# Refining a minibinder, side chain by side chain

Our target was a DUF3024 domain-containing protein from Actinomycetes.

Target sequence: MPVIPASTKTSLPQRLRARARANWPQLAAVHVRYQGQFAYVTVELTGGQQLPVMRLRYSGSAHRWSLATYRASNNSYEDQYWFSGTTEEALDFVCDVLISPITDWPHPSTEPSTPEGLVRFPR

Starting binder sequence: NSEKEFEKLMEEILEFMKKNKDKLLSMMKNGGEDNAEVRRSVMKDYKKVRRPAFLVFKNLKEEDKEKIRKLLEENGLEELWPMLEKFIDLF

Co-folded model of the target and the binder:
Amino acid sequence: MPVIPASTKTSLPQRLRARARANWPQLAAVHVRYQGQFAYVTVELTGGQQLPVMRLRYSGSAHRWSLATYRASNNSYEDQYWFSGTTEEALDFVCDVLISPITDWPHPSTEPSTPEGLVRFPR
Amino acid sequence: NSEKEFEKLMEEILEFMKKNKDKLLSMMKNGGEDNAEVRRSVMKDYKKVRRPAFLVFKNLKEEDKEKIRKLLEENGLEELWPMLEKFIDLF
């Protein structure tokens, strides 16, 4: 129902990119697309792979958003009803759950001492 | 063997949930801004069990979700099942 203000559309990507630079070196870029009260966030990994990660729903405050996480298996967004927070908090959540395992996870038990079984993404 | 590994990993996840039970229930009931500190605390603690969660949930079959729900019930955590089920679906 409420429309995302133009000032919020300007600041939201800036905030997400600042948070990504500070906390998420696996990310090369953050892209935001707007539709109605929604902001759709796609991240680009340092290797060039682009991943949809979340949809944020505006409810009248630039500092409190509802979150839906991207579900690749059926190309849809799953509402996380327990979440209401800042865009930075939402980014941290989806990166921690969806991105960190890709970049930080070792291979199965026969894997060598290298801590990552996934392809490293250059910065 | 693989059942023992599942139980070992689930024990770590259950310990996280028990430790953070009241915070997790608060997050379910109060999705507003006043939960931000609680949410940050839970997510910081979650980082300790990220690997167990990934290993258990990544290839979890739908039929195996009932095993996890029963483990929650046995540990007094059944109220958290709706949240955990949605969380599992992220994987």

Every structure and binding outcome here was computed rather than measured.

## Trial 1: F91M

We began with F91M at the binder's last residue, whose ring rested on target V97. Predicted binding was reduced. No reliable pose emerged, but a flexible methionine may have covered the valine less well than a flat ring.

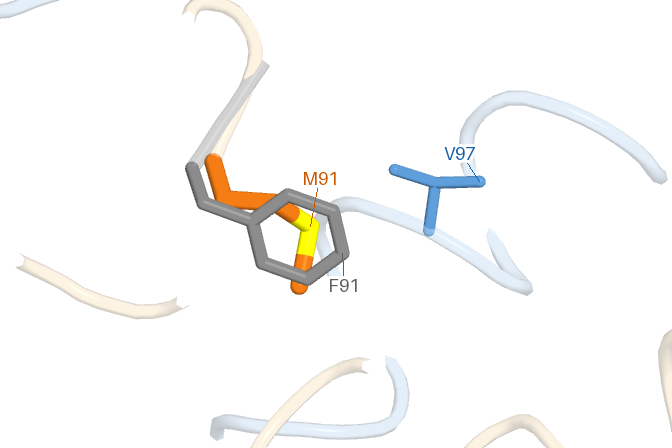
F91M beside target V97, with the old side chain gray, the new one orange and the target blue. Dashes in these pictures mark polar contacts in a single prediction; the description keeps to bonds found in a majority of the models.

## Trial 2: K47S and D89I

Next came K47S and D89I. Binder K47 had leaned on target D96, while D89 formed a salt bridge with target R71. The pair was computed to be strongly unfavorable, with no dependable pose. Each removed a charge complementary to the target, so either could have been responsible.

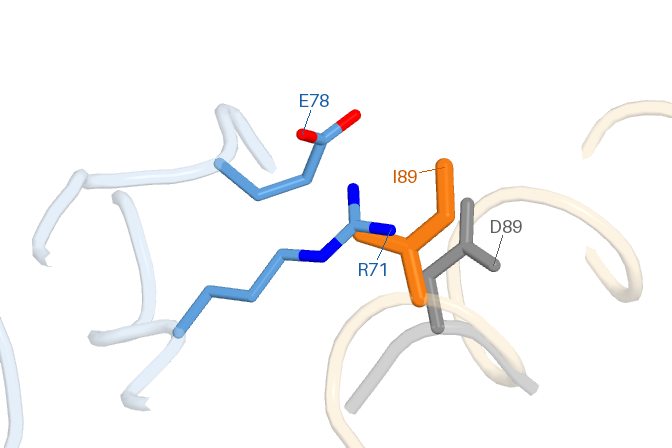
D89I overlaid on the earlier pose, with target R71 and E78.

## Trial 3: R50Q

R50Q replaced an arginine in the binder's second helix that touched three target residues, salt-bridging D96, hydrogen-bonding to S100 and lying against W105. It was predicted to weaken binding. The binder's placement became uncertain; plausibly, glutamine gave up the salt bridge and offered nothing in return.

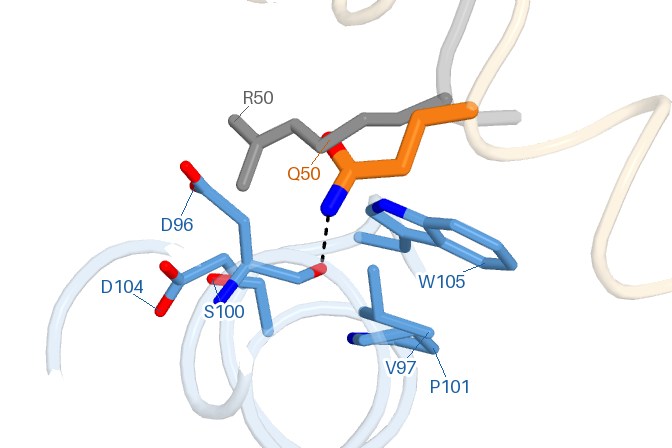
R50Q among target D96, S100 and W105.

## Trial 4: Y46H

One helical turn away, Y46H changed another ring that covered target V97. This was computed to be unfavorable. We had no trustworthy pose, though the smaller, more polar histidine was probably a poorer partner for valine.

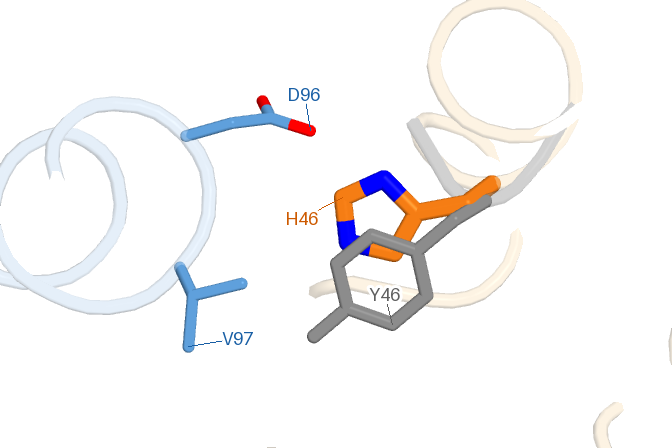
Y46H near target D96 and V97.

## Trial 5: R50N

R50N returned us to the arginine touching target D96, S100 and W105. Predicted binding was improved, making this the best design so far. The asparagine hydrogen-bonded to the backbone of target D96. One carbon shorter than glutamine, it may have held its amide at a more suitable distance.

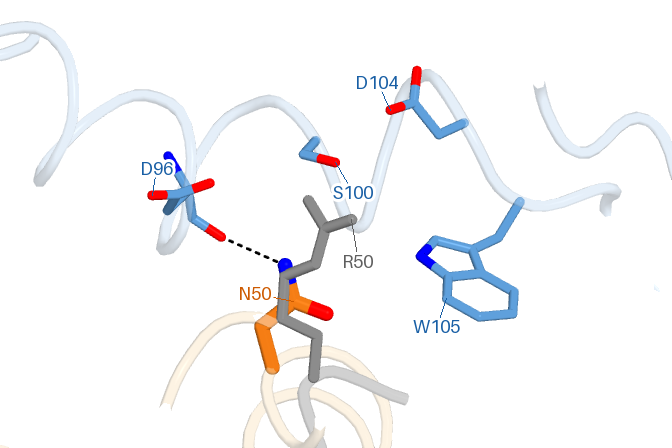
R50N with target D96, S100 and W105.

## Trial 6: E33L

E33L altered a binder loop glutamate that lay against target R64. It was predicted to diminish binding sharply, and no clear pose remained. Leucine likely forfeited an attraction to the arginine while leaving a greasy group exposed.

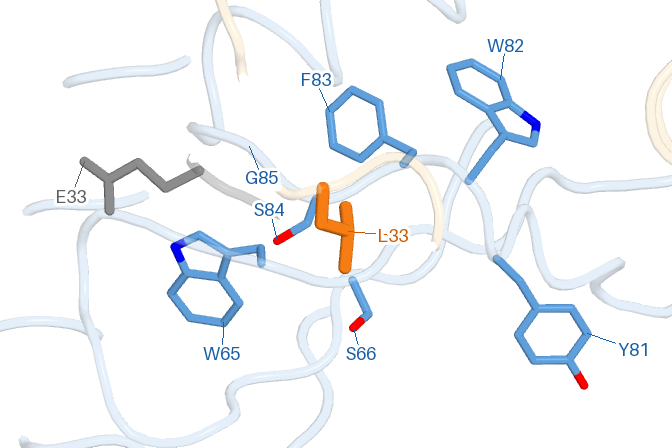
E33L superimposed on the earlier pose, near target W65 and Y81 through G85.

## Trial 7: R39L, N50S and M83R

R39L, N50S and M83R arrived together. Binder R39 had lain across target W82 and F83, bonded to the S84 backbone and paired with E89. Binder N50 held the target's D96 backbone, and M83 touched target W82.

Predicted binding was greatly reduced, leaving no reliable pose. Losing the R39 network was a plausible cause, but we could not separate the three mutations.

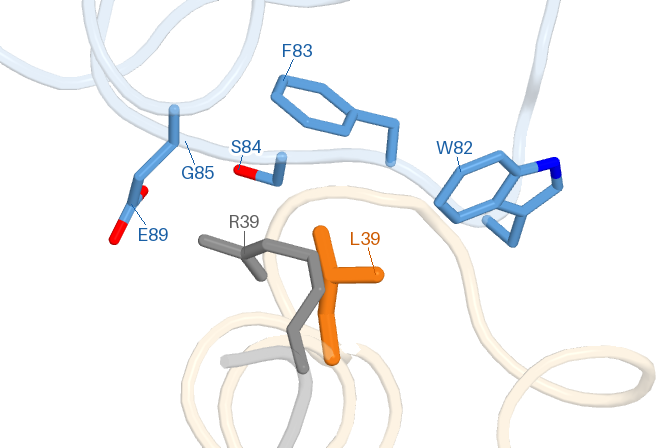
R39L facing target W82, F83, S84 and E89.

## Trial 8: M27L, F54Y and D89H

Then came M27L, F54Y and D89H, whose original residues touched target W82, target P101 and I102, and target R71, respectively. The combination was predicted to strengthen binding, and all three were carried forward.

L27 stayed on target W82, Y54 additionally reached target W105, and H89 nestled against target R71 and E78, hydrogen-bonding to both. Elsewhere, the binder's G32 gained a backbone hydrogen bond with target R64 and K86 settled against target E78, although K65 approached the like-charged target R71. Broader contact probably helped, but no single mutation could take the credit.

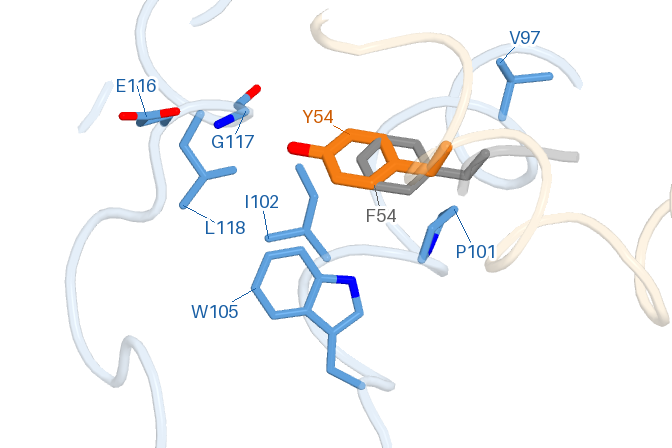
F54Y alongside target P101, I102 and W105.

## Trial 9: N35W

N35W replaced a binder loop asparagine that hydrogen-bonded to the backbone of target W82. It was computed to be highly unfavorable. The tryptophan found no lasting partner, and the bond between binder G32 and target R64 disappeared, suggesting that its bulk disturbed the loop.

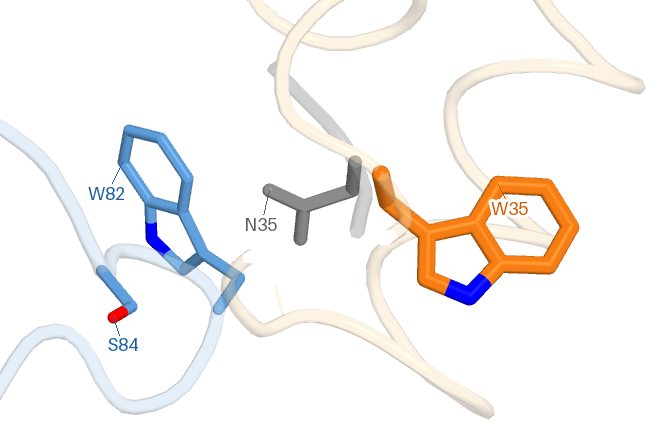
N35W near target W82 and S84.

## Trial 10: K47N

With K47N, the lysine resting on target D96 changed on its own. Predicted binding was sharply reduced, and the binder could not be placed with confidence. This acidic spot seemed to prefer a long, positive side chain, consistent with trial 2.

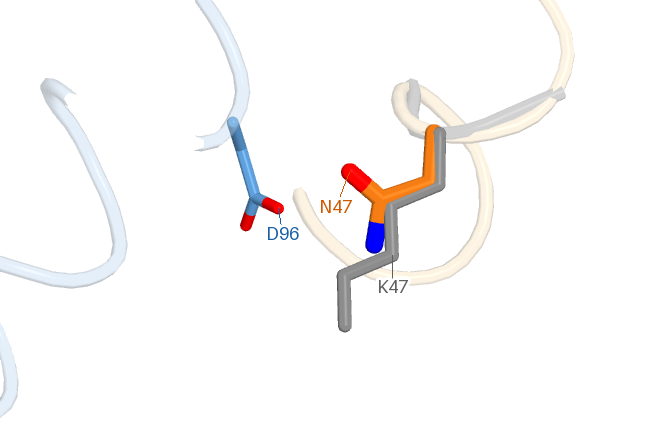
K47N laid over the earlier pose, beside target D96.

## Trial 11: A36S and K58M

A36S and K58M changed two second-helix residues, neither in regular contact with the target. Together they were predicted to boost binding, giving us a new best design so far.

S36 only grazed target S84, and M58 had no consistent partner. The pose shifted, bringing binder F91 onto target L98 and taking binder L90 off target V97. The mutated residues' own contacts did not explain the gain.

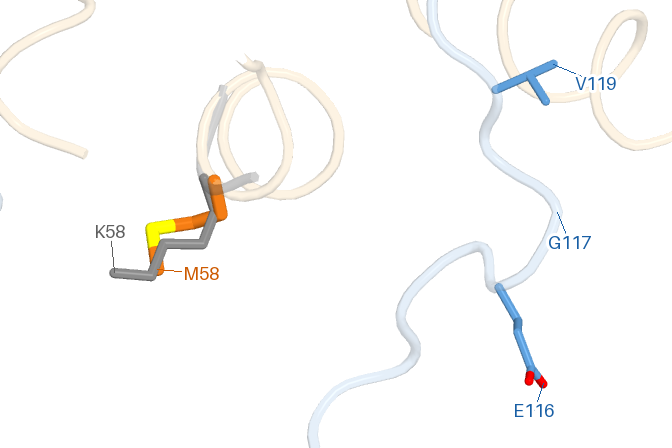
K58M with target E116, G117 and V119.

## Trial 12: P52E and D64W

P52E and D64W, in the binder's second and third helices, also replaced residues without stable target contacts. They were predicted to weaken binding substantially. No convincing pose resulted, and the contacts offered no explanation.

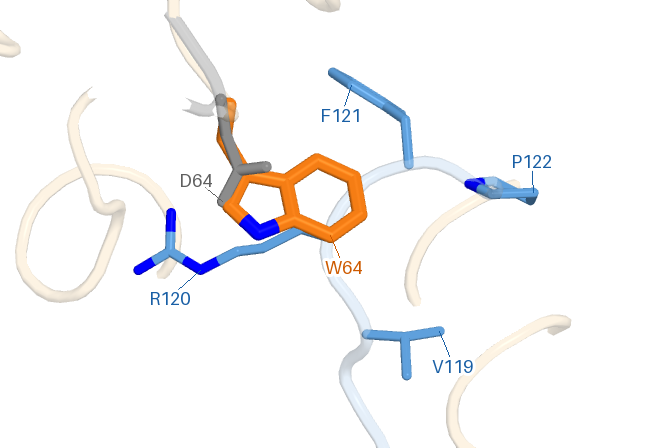
D64W overlaid on the earlier pose, near target V119 through P122.

## Trial 13: R51V

R51V exchanged an arginine that hydrogen-bonded to the target's P101 backbone and lay against its W105. This was computed to be very unfavorable. Valine made no persistent contact, the pose moved, and binder H89 lost its bond to target R71. The arginine's reach had probably helped hold the whole binder in register.

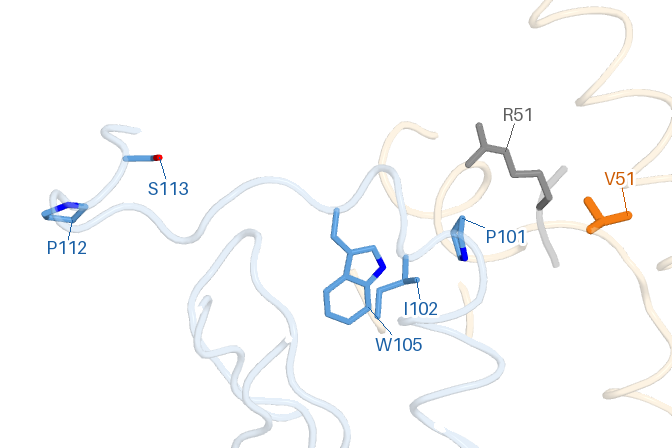
R51V near target P101, I102 and W105.

## Trial 14: N50S

N50S now came alone, replacing the asparagine that bonded to the target's D96 backbone and touched its P101. It was computed to be favorable and joined the best design so far.

Serine merely brushed those residues, while binder L90 regained target V97 and F91 left target L98. A smaller side chain may have let the helices seat better. The loss in trial 7 therefore more likely involved R39L or M83R, although the surrounding design had since changed.

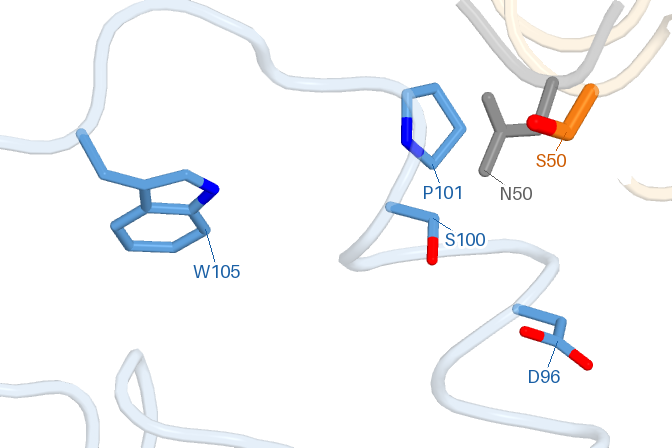
N50S beside target D96 and P101.

## Trial 15: K86Y

K86Y changed a fourth-helix lysine that salt-bridged target E78 and made a backbone hydrogen bond with target Q80. The mutation was predicted to diminish binding markedly. Tyrosine lay against target Y81 instead, and binder H89 also lost its bond to E78. An aromatic contact apparently could not replace that polar network.

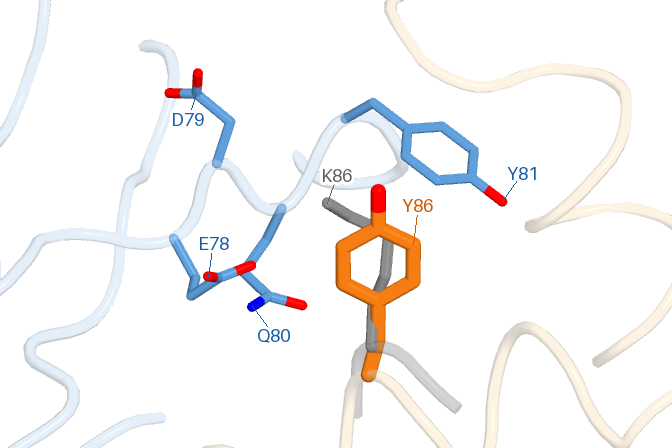
K86Y with target E78, Q80 and Y81.

## Trial 16: S50E

S50E replaced the serine that lightly touched target D96 and P101. Predicted binding was severely reduced, with no credible pose. Glutamate likely combined glutamine's awkward length with repulsion from target D96.

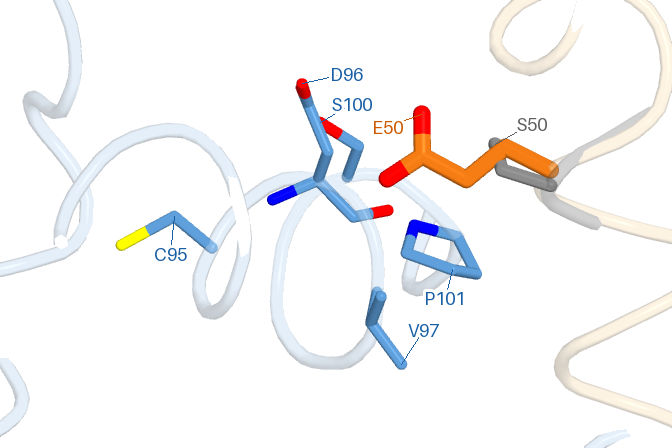
S50E superimposed on the earlier pose, among target D96, S100 and P101.

## Trial 17: M58E

M58E replaced a methionine that by now rested on target P122. It was predicted to weaken binding greatly. Glutamate met target S73 instead, and the pose shifted, separating binder Y46 from target V97 and breaking the bond from R51 to the target's P101 backbone. A charged group probably suited the nonpolar proline surface poorly.

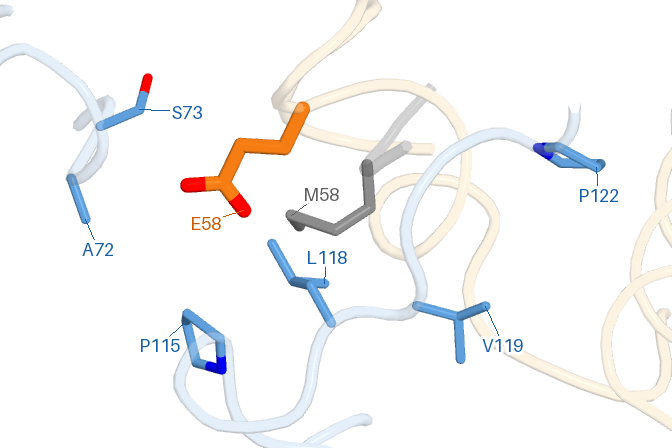
M58E near target S73, V119 and P122.

## What this target wanted

The overall best design came from trial 14. It carried M27L, A36S, R50S, F54Y, K58M and D89H, and its predicted binding was greatly improved over the start, with a confidently modelled interface.

Final binder sequence: NSEKEFEKLMEEILEFMKKNKDKLLSLMKNGGEDNSEVRRSVMKDYKKVSRPAYLVFMNLKEEDKEKIRKLLEENGLEELWPMLEKFIHLF

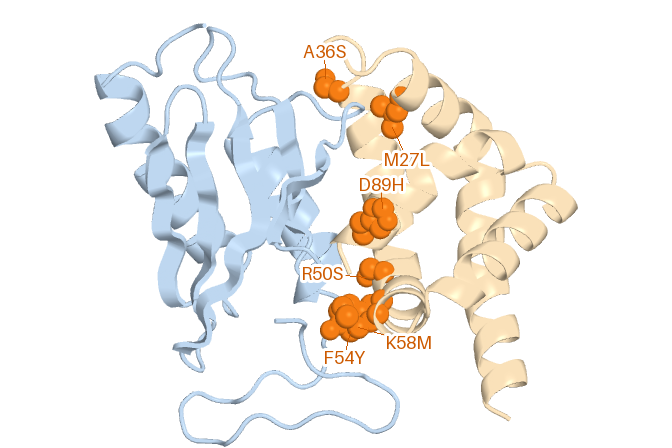
The final complex, with the target pale blue, the binder pale orange and side chains changed from the start as orange spheres.

So what did the predictions favor? First, a nonpolar center: binder M43, Y46, F87, L90 and F91 covered the target patch around F93 and V97, with tyrosine preferred to histidine at 46 and phenylalanine to methionine at 91. Around it, binder M83 met target W82, Y54 met target P101 and I102, and M58 met target P122.

Second, they favored long, positive side chains at the polar edges: binder K47 for target D96, K86 for target E78, and R51 for the target's P101 backbone. Binder R39 paired with target E89, and H89 bridged target R71 and E78, though neither position was tested alone. Position 50 did best with something small, polar and neutral, even though arginine had touched more of the target.

Finally, the predictions argued against glutamine or glutamate at binder position 50, glutamate at 58, removing those edge charges, and trading the polar loop residues E33 and N35 for hydrophobic ones.